Student: The target is a helix-turn-helix domain-containing protein from unclassified Actinoplanes.

Its sequence is: MSDTTDRSGVDEILTLDEVAKILKIPIGTLRKWRSNSEGPKGFRVGKYVRYRRSAVEQFVSERESKENDL

The starting minibinder is: SPGEVSPEILALIKENVKDPEPRSEIISMVKDYLDKYSPKILYKAAKKALEKVKKAGIKDDVKFVDKFQKEFEKELAKQ

Tutor: Every structure and binding outcome we discuss comes from a model's predictions rather than from measurement.

Student: In the binder's fourth helix, D66 forms a salt bridge with the target's R31. What does D66->E do?

Tutor: It is predicted to be deleterious, and the model cannot place this variant reliably on the target. The charge is unchanged, so the extra length may be the problem. The starting design remains the best so far.

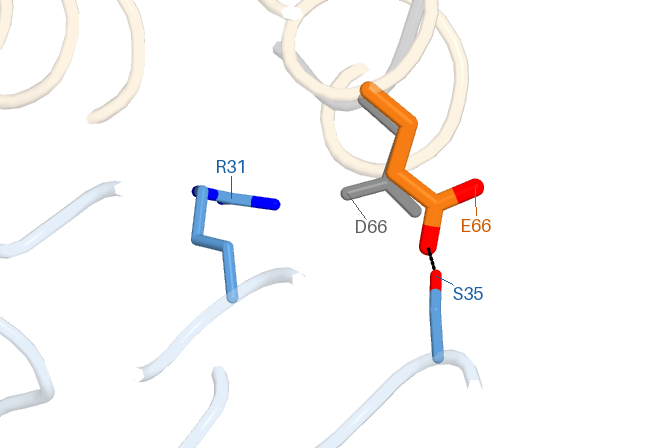
D66->E beside the target's R31 and S35, with the old side chain gray, the new one orange and target residues blue. These views use one predicted model apiece and draw its polar contacts as dashes; a bond that most other predictions lack is treated as absent in the text.

Student: E21, in the binder's second helix, rests against the target's Y48 and pairs with its R50. What about E21->S?

Tutor: The predicted effect is strongly negative, with no dependable binding arrangement, so E21 stays. Serine is short and uncharged, and probably replaces neither interaction.

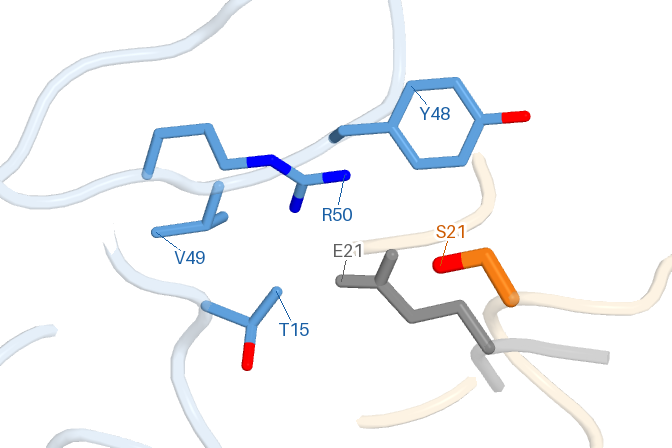
E21->S with the target's T15, Y48, V49 and R50.

Student: The binder's Q69, in the fourth helix, hydrogen-bonds to the backbone of the target's G28 and lies against G28 and K32. How does Q69->M fare?

Tutor: It is predicted to diminish binding and is dropped. Its position on the target is uncertain, but methionine has similar reach without the amide, which suggests that the hydrogen bond matters.

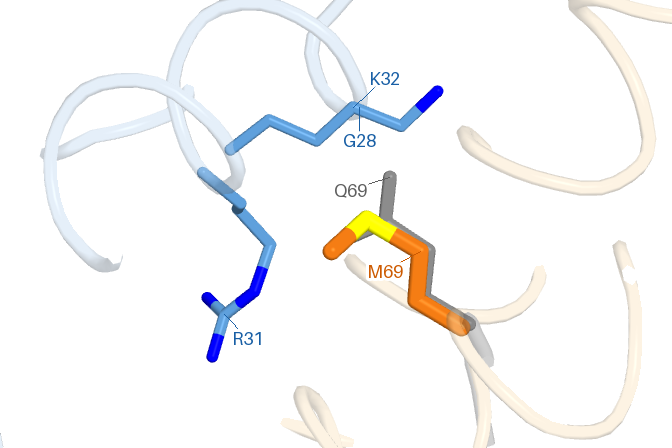
Q69->M with the target's G28, R31 and K32.

Student: E25, in the binder's second helix, touches the target's L16 and I27 and forms a salt bridge with R31. What happens with E25->F?

Tutor: It is predicted to be very harmful, leaving no trustworthy complex, so E25 stays. Those target hydrophobes might seem to invite a ring, but phenylalanine gives up the charge pairing and may be too bulky.

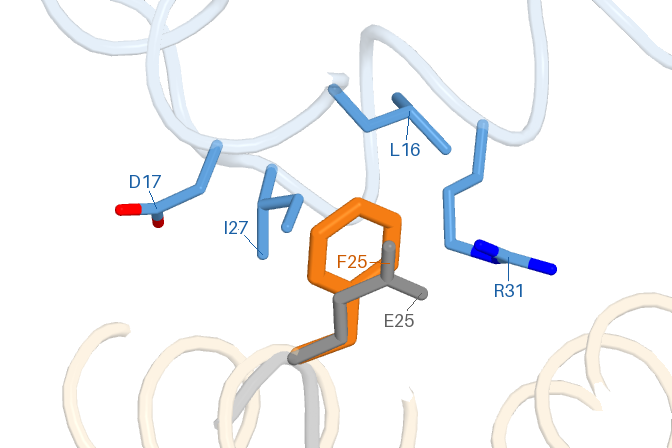
E25->F, overlaid on the earlier design's pose, with the target's L16, D17, I27 and R31.

Student: Back at the binder's Q69, with its hydrogen bond to the target's G28, what about Q69->N?

Tutor: It is predicted to be strongly deleterious and is discarded. The model settles on no clear placement. Asparagine keeps the amide but is a carbon shorter, so this position seems to need reach as well as hydrogen bonding.

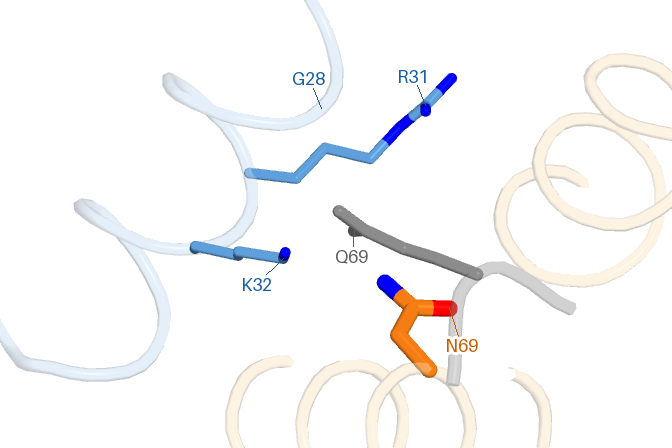
Q69->N with the target's G28, R31 and K32.

Student: D32, in the binder's second helix, touches the target's P26 and hydrogen-bonds to the backbone of I27. What if D32->I comes with D66->Y, at the aspartate that pairs with the target's R31?

Tutor: Together they are predicted to diminish binding sharply, and neither is kept. The complex is too uncertain to read. Both replace a small acid with a larger uncharged group, and this variant cannot apportion the blame.

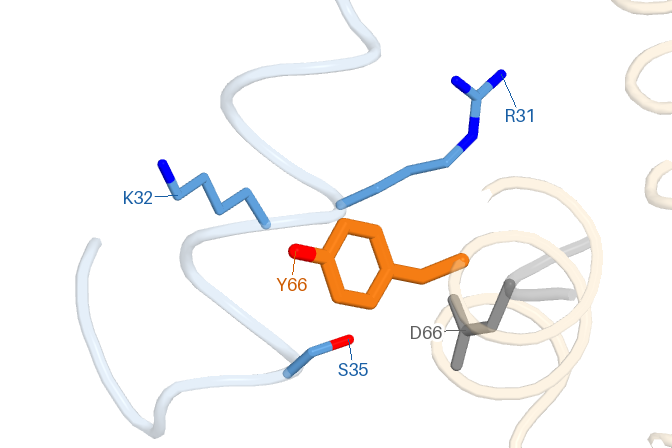
D66->Y with the target's R31, K32 and S35.

Student: And D32->L alone, at that same contact with the target's P26 and I27?

Tutor: The predicted effect is strongly negative, with no reliable placement, so D32 stays. Leucine's side chain cannot accept a hydrogen bond. The backbone at the start of this target helix probably wants a polar partner.

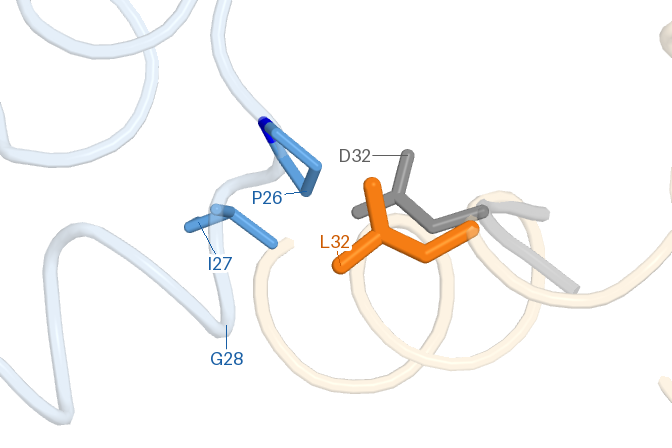
D32->L, overlaid on the earlier design's pose, with the target's P26, I27 and G28.

Student: What does E21->A do to the binder's contact with the target's Y48 and R50?

Tutor: It is predicted to be very harmful and is set aside. The binding arrangement is again unresolved. Alanine suits a helix, but like serine it lacks glutamate's charge and reach.

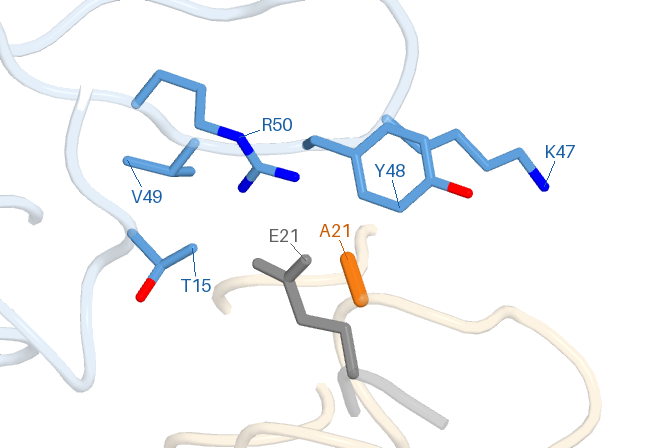
E21->A with the target's T15, K47, Y48, V49 and R50.

Student: E21->Q puts an amide on the side chain facing the target's Y48 and R50. What is the outcome?

Tutor: It is predicted to be strongly deleterious, without a credible complex, and is not kept. Glutamine is nearly the same size as glutamate, which points to the charge pairing with R50 as important.

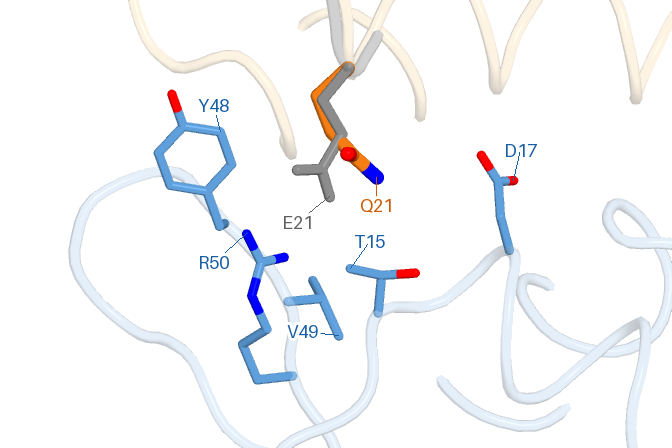
E21->Q with the target's T15, D17, Y48, V49 and R50.

Student: The binder's own I27, in its second helix, has no lasting target contact, while D32 meets the target's P26 and the backbone of the target's I27. What about I27->V with D32->E?

Tutor: The pair is predicted to be harmful, so the starting design still leads. The binder's V27 makes no steady contact either, and E32 touches P26 but loses the backbone hydrogen bond. Glutamate may be too long for that bond, though the valine could also contribute by altering the binder's own packing.

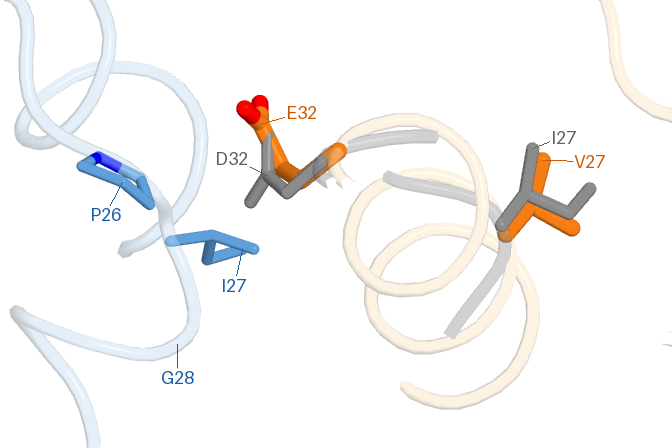
The binder's D32->E and I27->V with the target's P26, I27 and G28.

Student: What about E21->D, a shorter acid in place of the one meeting the target's Y48 and R50?

Tutor: It is predicted to diminish binding greatly and is dropped. The model cannot dock it convincingly. Taken with serine, alanine and glutamine, this suggests that the position needs both the negative charge and glutamate's length.

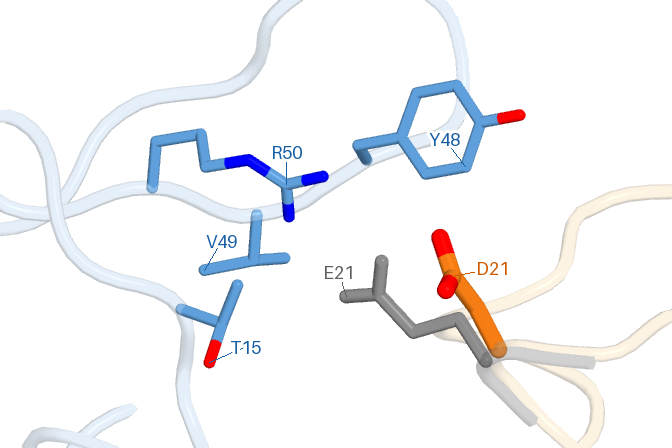
E21->D, overlaid on the earlier design's pose, with the target's T15, Y48, V49 and R50.

Student: D61 opens the binder's fourth helix and forms a salt bridge with the target's K47. How does D61->P fare?

Tutor: It is predicted to be strongly beneficial, and this becomes the best design so far. P61 nestles against the target's K47 and Y48. The binder's loop residue D19 trades its salt bridge with K47 for a hydrogen bond and close contact with Y48, while E25 loses touch with the target's L16. Proline suits a helix's first turn, so it may steady this end while offering Y48 a compact nonpolar surface.

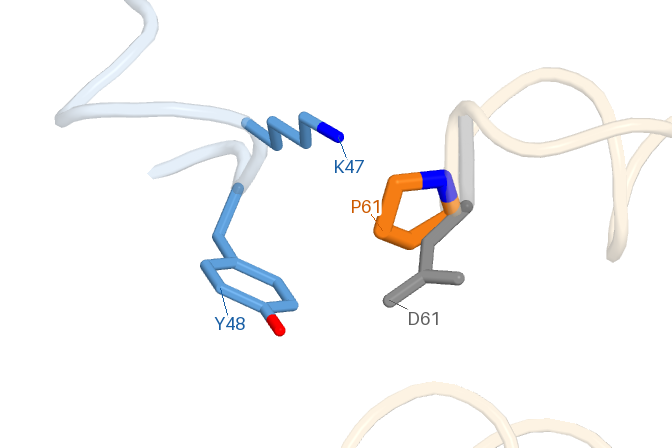
D61->P with the target's K47 and Y48.

Student: Next door, the binder's V62 touches the target's R44 and makes a backbone hydrogen bond with R31. What does V62->D do?

Tutor: It is predicted to boost binding and joins P61 in the best design so far. D62 keeps the backbone hydrogen bond, forms salt bridges with the target's R31, R34 and R44, and touches V49. The binder's E25 also regains the target's L16. An acid probably complements this arginine cluster as valine cannot.

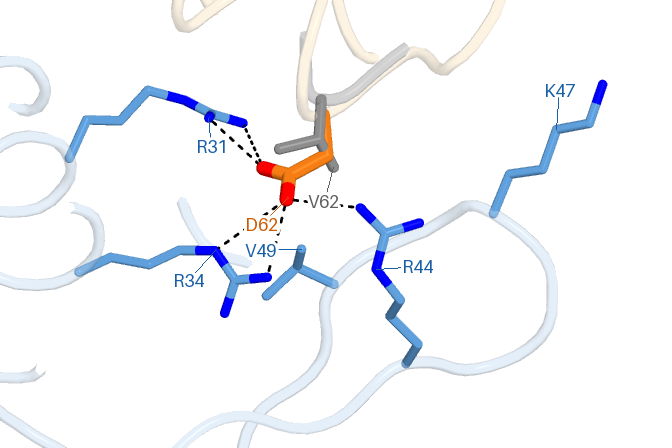
V62->D with the target's R31, R34, R44, K47 and V49.

Student: M29, in the binder's second helix, leans on the target's I27, and Q69 meets the target's G28 and K32. What about M29->I with Q69->D?

Tutor: The predicted effect is strongly negative, so neither is carried forward. I29 still touches I27. D69 forms a salt bridge with K32 but loses the contact and hydrogen bond with G28. That loss fits the other replacements at 69, although M29->I may share the blame.

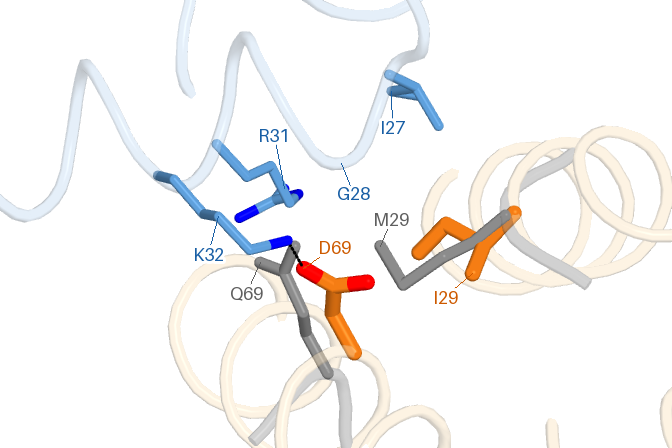
Q69->D and M29->I with the target's I27, G28, R31 and K32.

Student: S24, in the binder's second helix, only grazes the target's D17, and D62 pairs with the target's R31, R34 and R44. What happens with S24->R and D62->E?

Tutor: Together they are predicted to be helpful, and both enter the best design so far. R24 lies against D17 and forms a salt bridge with it. E62 keeps the backbone hydrogen bond, the V49 contact and the bridges to R34 and R44, and now leans on R34, but loses the bridge to R31. The binder's E21 and E25 end up near the like-charged D17, which R24 may offset. Neither replacement can be credited alone.

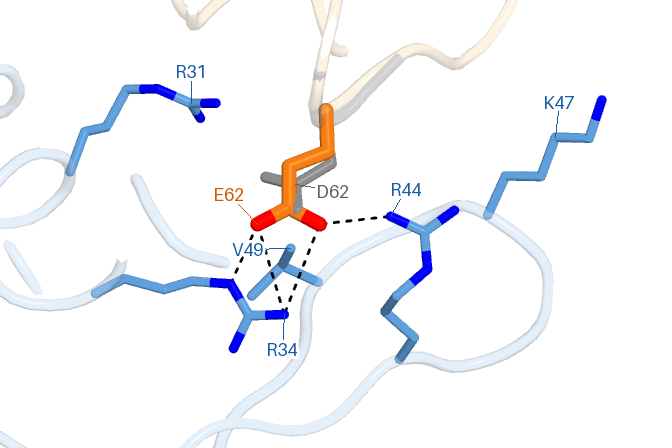
D62->E with the target's R31, R34, R44, K47 and V49.

Student: The binder's P61 sits against the target's K47 and Y48. What about P61->K?

Tutor: It is predicted to be very harmful, so proline stays. K61 touches both residues and even hydrogen-bonds to Y48, but the binder's D19 loses its hold on Y48. Lysine also brings positive charge near K47. Since aspartate trails proline too, rigidity and shape probably count for more here than charge.

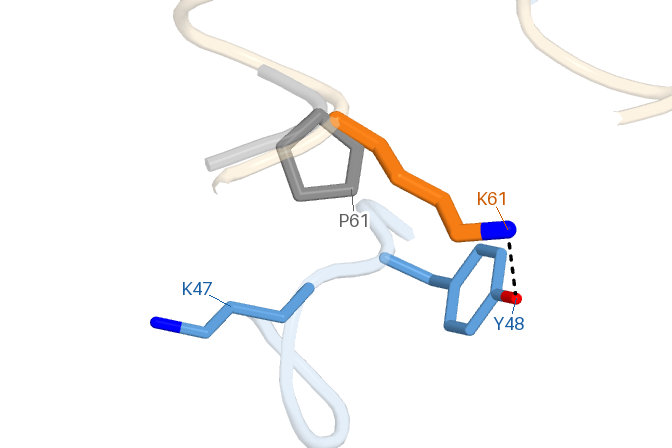
P61->K with the target's K47 and Y48.

Student: The binder's E62 pairs with the target's R34 and R44 and touches V49. What does restoring valine, E62->V, do?

Tutor: The predicted effect is negative, and E62 is retained. V62 keeps the backbone hydrogen bond with R31 and touches R44, but the salt bridges and the V49 contact disappear. Both acids thus outdo valine, which suggests that negative charge is the main requirement.

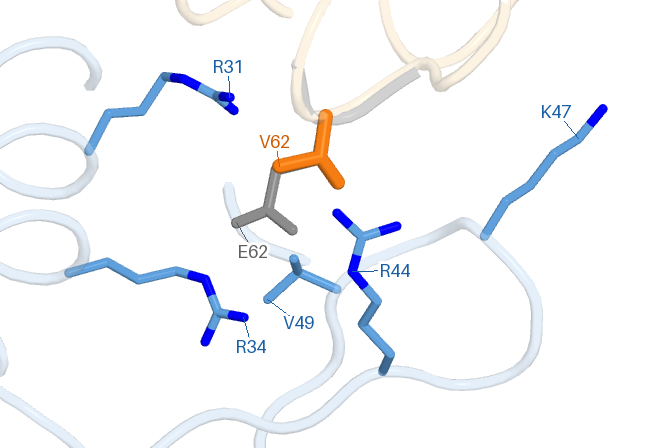
E62->V with the target's R31, R34, R44, K47 and V49.

Student: The binder's D66 still forms its salt bridge with the target's R31. How does D66->L fare?

Tutor: It is predicted to be deleterious and is dropped. L66 rests against the target's R31 and S35. The binder's M29 now touches R31, and E62 gains a salt bridge with R31 and closer contact with R44, but loses its backbone hydrogen bond. The new contacts apparently do not repay the losses. With glutamate also faring worse, a short acid seems to fit best.

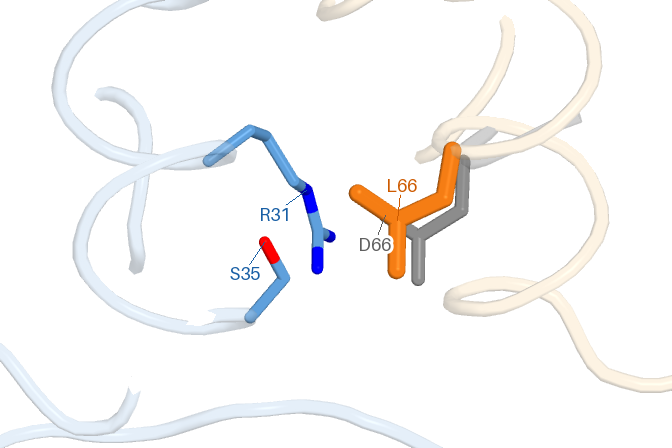
D66->L with the target's R31 and S35.

Student: Which design is best overall?

Tutor: The one carrying S24->R, D61->P and V62->E relative to the start. It is predicted to bind much better, with a confidently modelled interface.

Its sequence is: SPGEVSPEILALIKENVKDPEPRREIISMVKDYLDKYSPKILYKAAKKALEKVKKAGIKDPEKFVDKFQKEFEKELAKQ

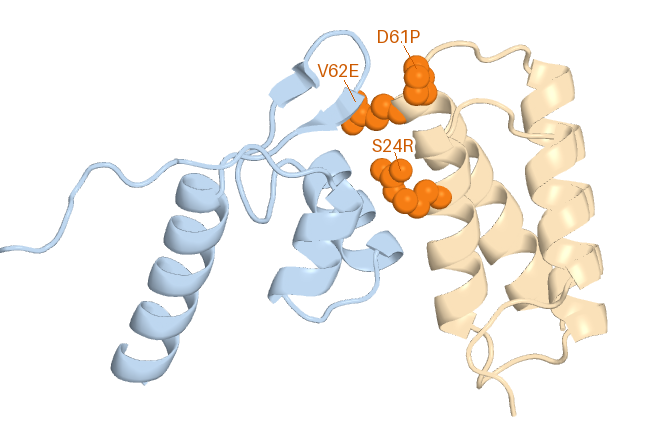
The whole final complex, with the target pale blue, the binder pale orange and side chains that differ from the start as orange spheres.

Student: What does this target want from a binder?

Tutor: The predictions favor acids of the right length facing its basic residues. On the binder, that means glutamate at 21 for the target's R50, glutamate at 25 and aspartate at 66 for R31, and either acid at 62 for R34 and R44. The binder's D60 and E73 also pair with R44 and K32, though neither is varied here.

They also favor polar partners for the target's backbone: aspartate at binder position 32 for I27, and glutamine at 69 for G28. Proline is preferred at 61, against the target's K47 and Y48, with the binder's D19 also holding Y48. Arginine at 24 complements the target's D17, although its predicted benefit appears only together with D62->E.

The changes to avoid, by these predictions, are hydrophobic replacements at binder positions 25, 32, 62, 66 and 69, lysine at 61, and neutralizing E21. Even similar side chains of a different length are disfavored at 21, 66 and 69, and a new salt bridge may not repay a lost hydrogen bond to the target's backbone.